Scientist: The target is a polymerase beta nucleotidyltransferase domain-containing protein from Thermodesulfovibrio: MKELIEKEKILSKIRDILIKYGNSIKFAYLFGSVAKGHSDEYSDIDIGIYFAENLSDEVKNSVRFEIMDTLEPYKVDICYLDSDDIDPEIFLEATDGIPIIINDEETLYDARIKYVHLFEELKSLA

The starting design is a 66-residue minibinder: MEEMRLLAEYALLLAKENPRDYKMIFIILRFYAELKGKGRDDQAKKVEDAIRRITPIRKREVEARQ

Folding the sequences together gives this model.
């Protein structure tokens, strides 16, 4: 009960931040130990964010800093889901978590399908 | 839903060899089920096709037991 309430408070704080950026955020997820309800005072908060195309690094950093400042003293780990270098397993794990915001469901499902195929390709070569 | 049963059998085989891969297959199966539940059959087919390509050796092993 208390851990569910704490998770909902964390989700609400992040959502309030991300809503201000509108369609610059295509979708975002809470994942990792906090999403699974195994958090304690030293747990990292794992957040995956998929930013819109052509968004400057300055804007992405502003979002990151605002989340980190708001969630002190928690350690916050931001995963850029729109990164070309993201590990397919990390992307799929993140998007199996708890949705914070989904502004572009088509981009979400197209990306999840892409990373399923990339995971398949890696396993076929190994 | 026969495809789901074959995928579940593959996931059980993977659990013996690689627990990390077992978890990833479960994540993919949940995604497939989500797509089917939303009526997104074309997208679900793409996910199914990827899983079939992961399992060609395991698929043959299952068929040989039949």
């Amino acid at each position: 009960m208390k851990e569910l309430i704490e998770k909902e408070k964390i989700l609400s704080k992040i959502r309030d931040i991300l809503i201000k950026y509108g369609n610059s955020i295509k979708f975002a997820y809470l994942f990792g130990s906090v999403a699974k309800g195994h958090s304690d005072e030293y747990s990292d908060i794992d957040i995956g964010i998929y930013f819109a195309e052509n968004l400057s690094d300055e804007v992405k950093n502003s979002v990151r800093f605002e989340i980190m400042d708001t969630l002190e003293p928690y350690k916050v780990d931001i995963c850029y889901l729109d990164s070309d270098d993201i590990d397919p397993e990390i992307f799929l794990e993140a998007t199996d978590g708890i949705p914070i915001i989904i502004n572009d469901e088509e981009t979400l499902y197209d990306a999840r399908i892409k990373y399923v195929h990339l995971f398949e390709e890696l396993k076929s070569l190994a | 839903m026969e495809e789901m049963r074959l995928l579940a059998e593959y996931a059980l085989l993977l659990a013996k060899e690689n627990p990390r891969d077992y978890k990833m297959i479960f994540i993919i199966l949940r995604f497939y089920a989500e797509l089917k539940g939303k009526g997104r059959d074309d997208q679900a087919k793409k996910v199914e096709d990827a899983i079939r390509r992961i399992t060609p050796i395991r698929k043959r092993e299952v068929e040989a037991r039949q």

Where does it sit?

Colleague: All structures and binding effects here are computed, not measured. The binder's second helix lays M24, I27, I28 and F31 across a helical target surface that includes L92, Y109, I113, V116 and F119. Binder R20, R30, K38 and R40 pair with target acids E89, D96, E105 and E106, while the third helix meets target I113, H117 and E120.

Scientist: Is complex formation favoured or disfavoured by R20Q/I27E/K38R?

Colleague: Disfavoured, in the prediction. E27 gives up isoleucine's packing against target L92 and E93 and puts a negative charge beside D96, a plausible penalty. Q20 trades a salt bridge to target E89 for a hydrogen bond, while R38 preserves lysine's contacts. The starting design remains the incumbent, our best so far.

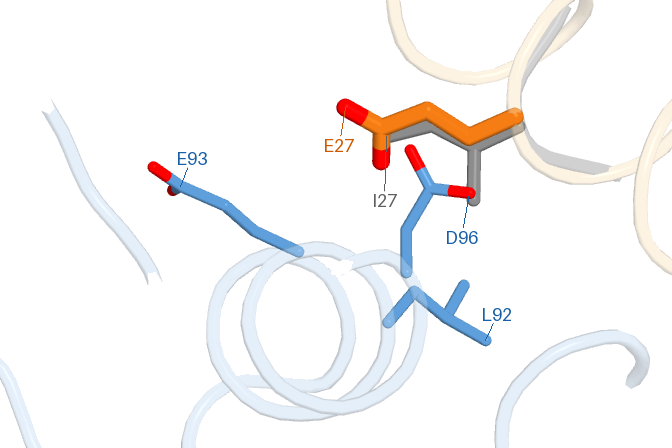
I27E beside target L92, E93 and D96, with the old side chain gray, the new one orange and target residues blue. Each close-up shows one of several predicted models, with close polar atoms joined by dashes; some don't hold up in repeat predictions, and the text doesn't count them.

Scientist: What is the expected outcome of N18Y/I25L/E34Y/Q43K?

Colleague: Probably unchanged binding, so the incumbent stays. K43 in the third helix gains salt bridges to target E106 and D110. Y34 loses the bridge to target R112 but still hydrogen-bonds to and rests against Y109. Gains and losses may cancel; positions 18 and 25 hardly reach the target.

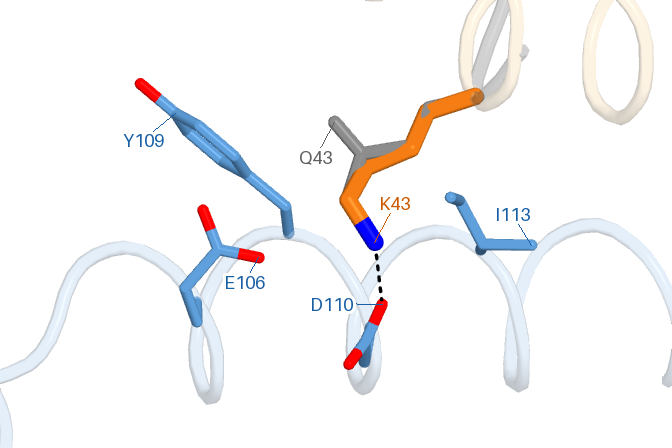
Q43K with target E106, Y109, D110 and I113.

Scientist: True or false: M24N/R30Y/E34H and the incumbent bind about equally?

Colleague: False; predicted binding is far worse, with no reliable pose. The mutations remove a methionine lying against target L92 and F119, plus the charges paired with target D96 and R112. Their separate costs are unknown.

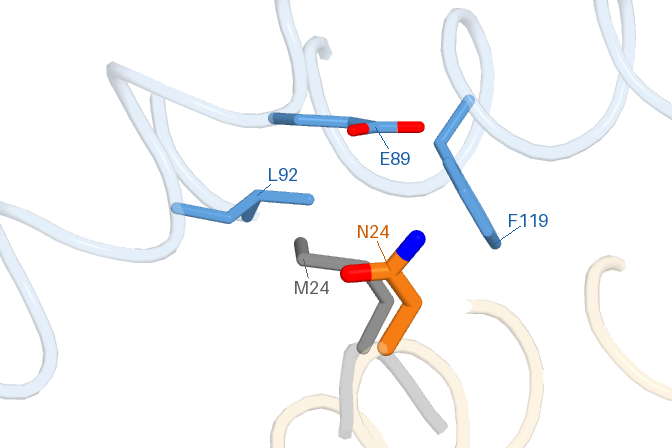
M24N overlaid on the earlier pose, with target E89, L92 and F119.

Scientist: Is the effect of I28F/Q43M/A50R on affinity positive, negative or null?

Colleague: Negative, as modelled. F28 additionally reaches target L92, M43 reaches Y109, and R50 bridges to E120. However, binder E34 and R40 lose their bridges to target R112 and E105, so the bulkier residues may disturb the fit elsewhere.

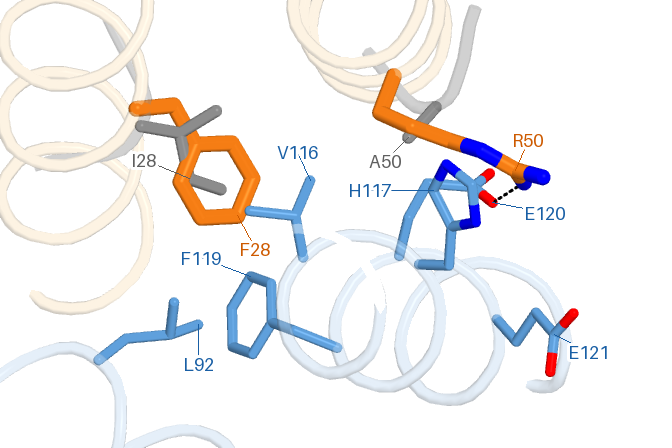
A50R and I28F with target L92, V116, H117, F119 and E120.

Scientist: Does E34L/V47A/A50Q favour or disfavour the complex?

Colleague: It strongly disfavours it, by prediction. L34 cannot make glutamate's polar bonds and only grazes target Y109. A47 loses valine's light touch on target I113 and V116, and position 50 shifts from target E120 to V116 and H117. Losing the hold on Y109 may contribute.

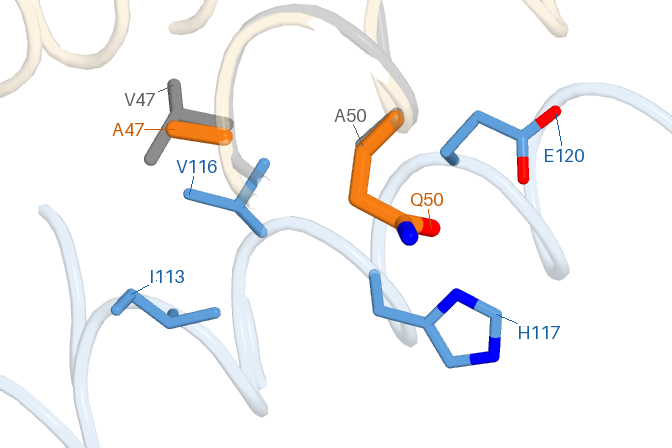
A50Q and V47A with target I113, V116, H117 and E120.

Scientist: What should we expect from L6K/Y22R/D49E?

Colleague: Improved binding is expected, and this mutant becomes the incumbent. None of these positions steadily touches the target, before or after. Binder D21 gains packing on target F119, and R53 exchanges its E120 salt bridge for a backbone hydrogen bond with target S124, but the contacts don't clearly explain the gain.

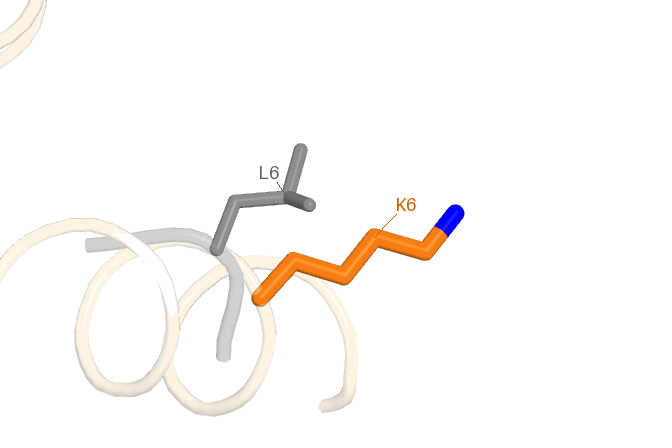
L6K, with the old binder overlaid on the new pose and no target residue close enough to draw.

Scientist: K6E/A8E/F31L binds about as well as the incumbent: true or false?

Colleague: True, as computed, so it isn't kept. L31 retains target Y109 and R112 but lets go of I113 and V116, while binder L35 picks up I113. A smaller hydrophobic residue seems tolerable here. Both first-helix mutations lie off the interface.

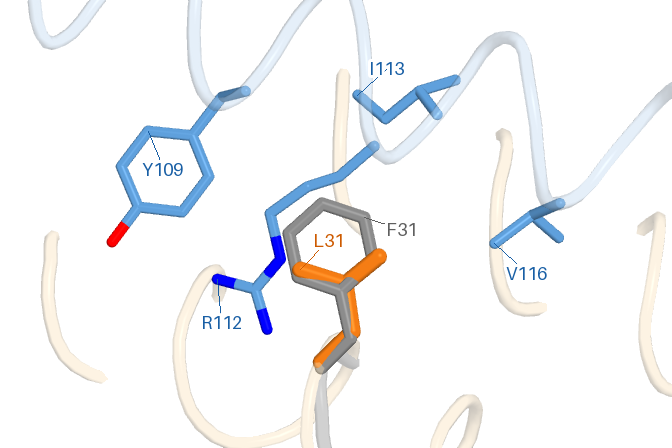
F31L with target Y109, R112, I113 and V116.

Scientist: Is D21Q/I27K/K38F/V47N positive, negative or null for affinity?

Colleague: Strongly negative in the prediction, which finds no convincing placement. Binder D21 and K38 lose the charges that pair with target K123 and E105, and lysine replaces the isoleucine against target L92. N47 also makes a hydrophobic position polar. Any of these could matter.

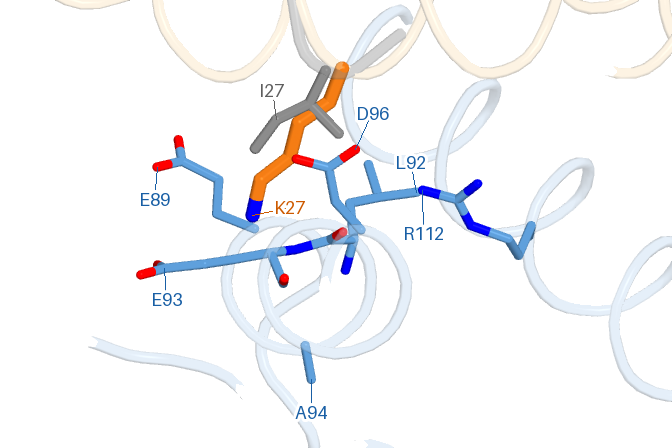
I27K overlaid on the earlier pose, near target E89, L92, E93 and D96.

Scientist: Is association favoured or disfavoured by M24L/I27Q/F31W/L35F?

Colleague: Heavily disfavoured, with no dependable pose predicted. All four second-helix positions pack against the target in the incumbent, covering L92, F119, Y109 and I113. Glutamine adds polarity and the larger rings may crowd the surface, so shape may matter as well as hydrophobicity.

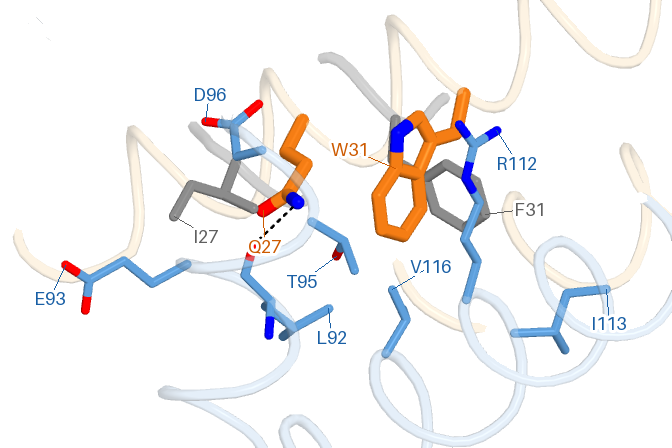
F31W and I27Q with target L92, E93, D96, R112, I113 and V116.

Scientist: What is the expected result of D21Q/E34V/R40N/I54K?

Colleague: Probably much diminished binding; the model cannot place it reliably. V34 cannot hydrogen-bond to target Y109 through its side chain, and Q21 and N40 lack the charges for target K123, E105 and E106. K54 puts a charge where isoleucine covers target F119.

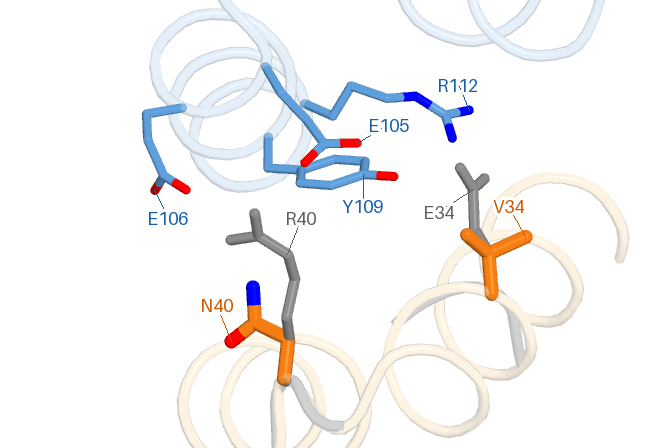
E34V and R40N overlaid on the earlier pose, with target E105, E106, Y109 and R112.

Scientist: Suppose I claim M24R/K38G/R53N and the incumbent bind about equally. True or false?

Colleague: False; the mutant is predicted to bind worse. R24 leaves target E89 and L92 for a bridge to E120, landing near the like-charged K123, and binder D21 loses its own bridge to that lysine. G38 and N53 make no lasting contact. The new ion pair apparently cannot cover those losses.

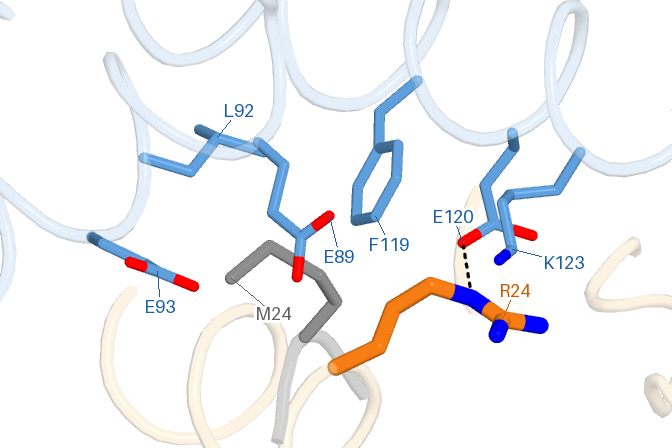
M24R with target E89, L92, F119, E120 and K123.

Scientist: Does E34A/R40E/Q43N/R53K have a positive, negative or null effect?

Colleague: A large negative one on predicted affinity, leaving the pose uncertain. E40 reverses the loop's charge beside target E105 and E106, which probably repel it. A34 strips away a partner of target Y109, and the milder swaps alter residues against target I113 and E120.

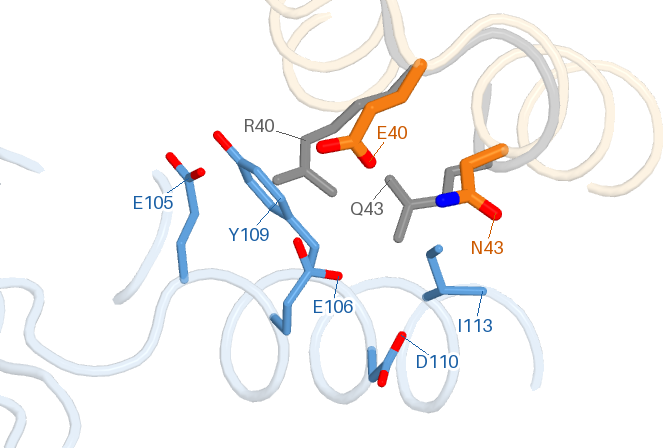
Q43N and R40E overlaid on the earlier pose, with target E105, E106, Y109, D110 and I113.

Scientist: Would R22E/Q43E/K46E favour or disfavour complex formation?

Colleague: Greatly disfavour it, according to the model, which settles on no trustworthy pose. Binder Q43 and K46 lie on target I113, near an acidic patch, whereas R22 has no regular partner. Three added acids may simply be too negative for this surface.

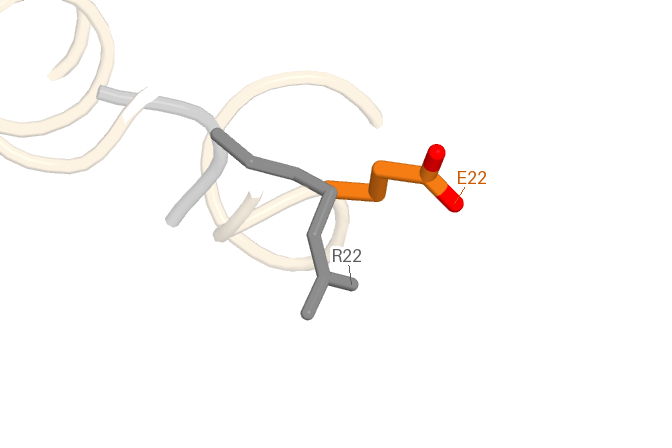
R22E overlaid on the earlier pose, with no target residue close enough to draw.

Scientist: What binding outcome is expected for I28Y/F31D/R53N?

Colleague: Probably far weaker binding, without a credible modelled pose. D31 puts a short, charged group where phenylalanine covers target Y109, I113 and V116; unlike leucine, it would be costly to bury. Y28 adds bulk near target F119, and N53 shortens a side chain that reaches target E120.

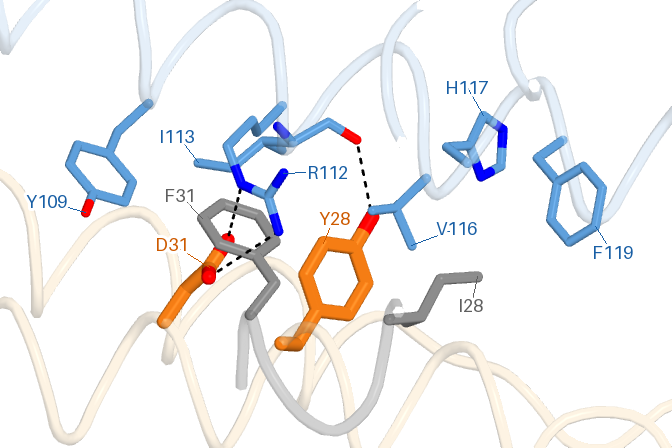
F31D and I28Y with target Y109, R112, I113, V116 and F119.

Scientist: True or false: E9K/E17D/L29F/R58L roughly matches the incumbent?

Colleague: False; it is predicted to bind better and becomes the incumbent. Only L58 reaches the target, brushing K123. Elsewhere, binder I57 gains packing on K123, R20 bridges to target E89, and K46 regains a backbone hydrogen bond with target H117, although binder E34 loses its R112 bridge. The benefit may be indirect, and no single mutation can be credited.

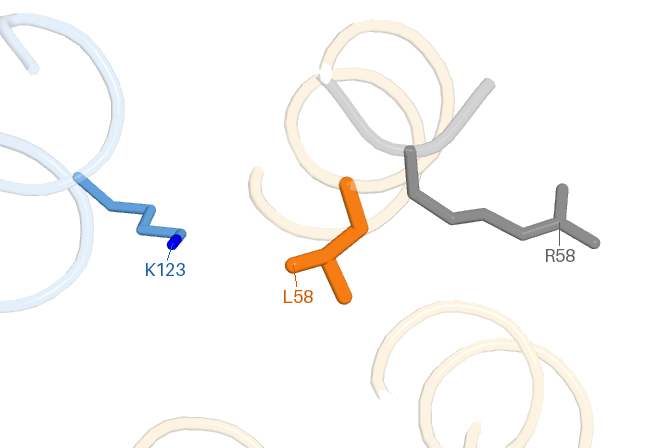
R58L near target K123, with the old binder overlaid on the new pose.

Scientist: Is the effect of K23H/M24N/R40W positive, negative or null?

Colleague: Negative for computed affinity. H23 loses the salt bridge to target E93, and W40 rests on target E105 and Y109 without arginine's ion pairs. N24 still touches target F119 and hydrogen-bonds to E89, so the lost positive charges may be the larger cost.

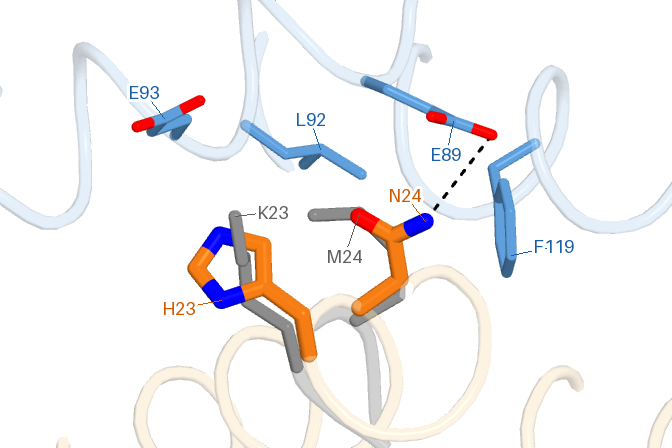
M24N and K23H with target E89, L92, E93 and F119.

Scientist: Is the complex favoured or disfavoured by I27A/R30E/E61Y?

Colleague: Sharply disfavoured, as predicted. A27 no longer reaches target L92 or E93, E30 faces target D96 with a like charge instead of a salt bridge, and Y61 drops the bridge to target K123. Packing and charge pairing suffer together.

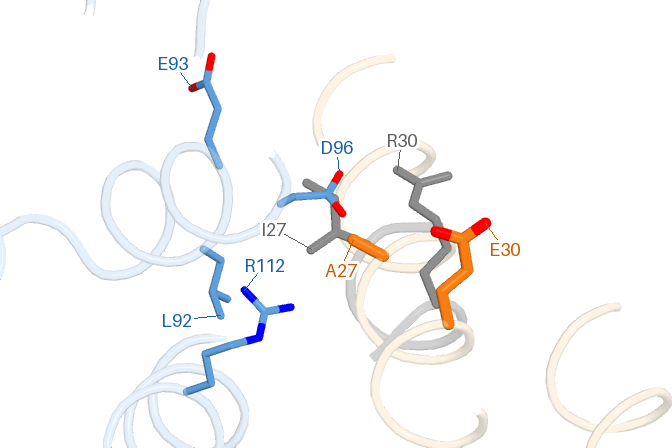
I27A and R30E with target L92, E93, D96 and R112.

Scientist: What is expected of A33F/E49D/L58M?

Colleague: Probably unchanged binding, so the incumbent stands. M58 skims target K123 much as leucine does, and positions 33 and 49 stay off the interface. Binder R53 gains a hydrogen bond to target H117 without evident benefit.

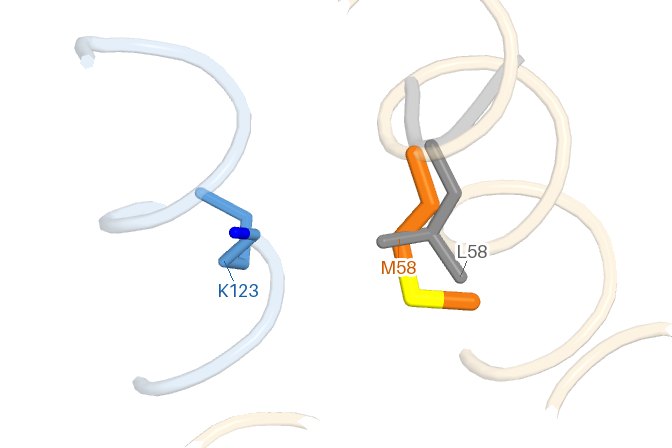
L58M beside target K123.

Scientist: R20E/L35F/R40M/I57V and the incumbent bind about equally: true or false?

Colleague: False; modelled binding is far worse, with no clear docking position. E20 would face target E89 with a like charge, and M40 cannot form salt bridges with target E105 and E106. F35 and V57 also reshape side chains that lie against target Y109 and K123.

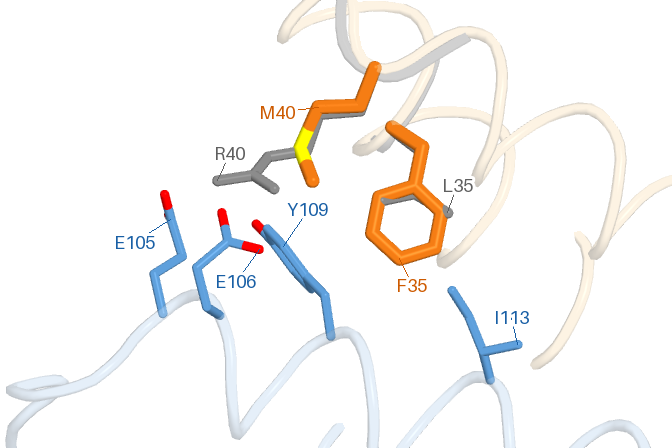
R40M and L35F overlaid on the earlier pose, with target E105, E106, Y109 and I113.

Scientist: Which design is best overall?

Colleague: The one carrying L6K/Y22R/D49E and E9K/E17D/L29F/R58L, predicted to bind far better than the start, with a confidently modelled interface: MEEMRKLAKYALLLAKDNPRDRKMIFIIFRFYAELKGKGRDDQAKKVEEAIRRITPILKREVEARQ

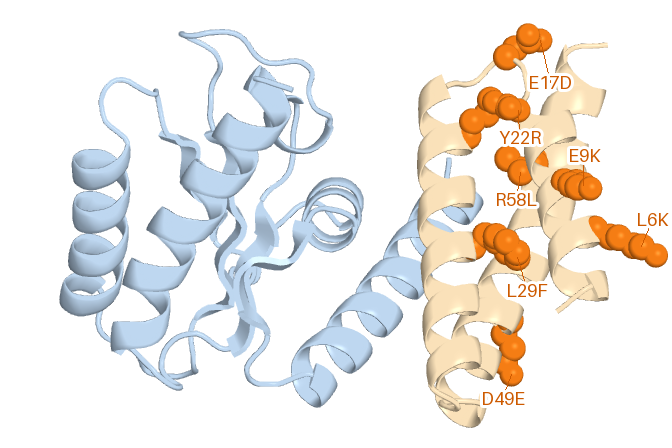
The whole final complex, with the target pale blue, the binder pale orange and side chains that differ from the start as orange spheres.

Scientist: So what does this target want from a binder?

Colleague: The predictions favour a hydrophobic strip at binder positions 24, 27, 28, 31 and 35, supported by I54 and I57. Isoleucine appears to suit 27, while 31 accepts phenylalanine or leucine. Position 34 seems to want a side chain that hydrogen-bonds to target Y109, as glutamate and tyrosine do; its bridge to R112 looks dispensable.

Around that strip, they favour positive residues at binder 20, 23, 30, 38 and 40, facing target E89, E93, D96, E105 and E106, and acids at 21 and 61 for target K123. They argue against neutralising or reversing those charges, adding acids at 43 and 46, and putting charge or much extra bulk into the strip. Because the mutations come in groups, these preferences are inferences. Both predicted gains leave the main contact residues in place and change positions outside the interface or at its edge.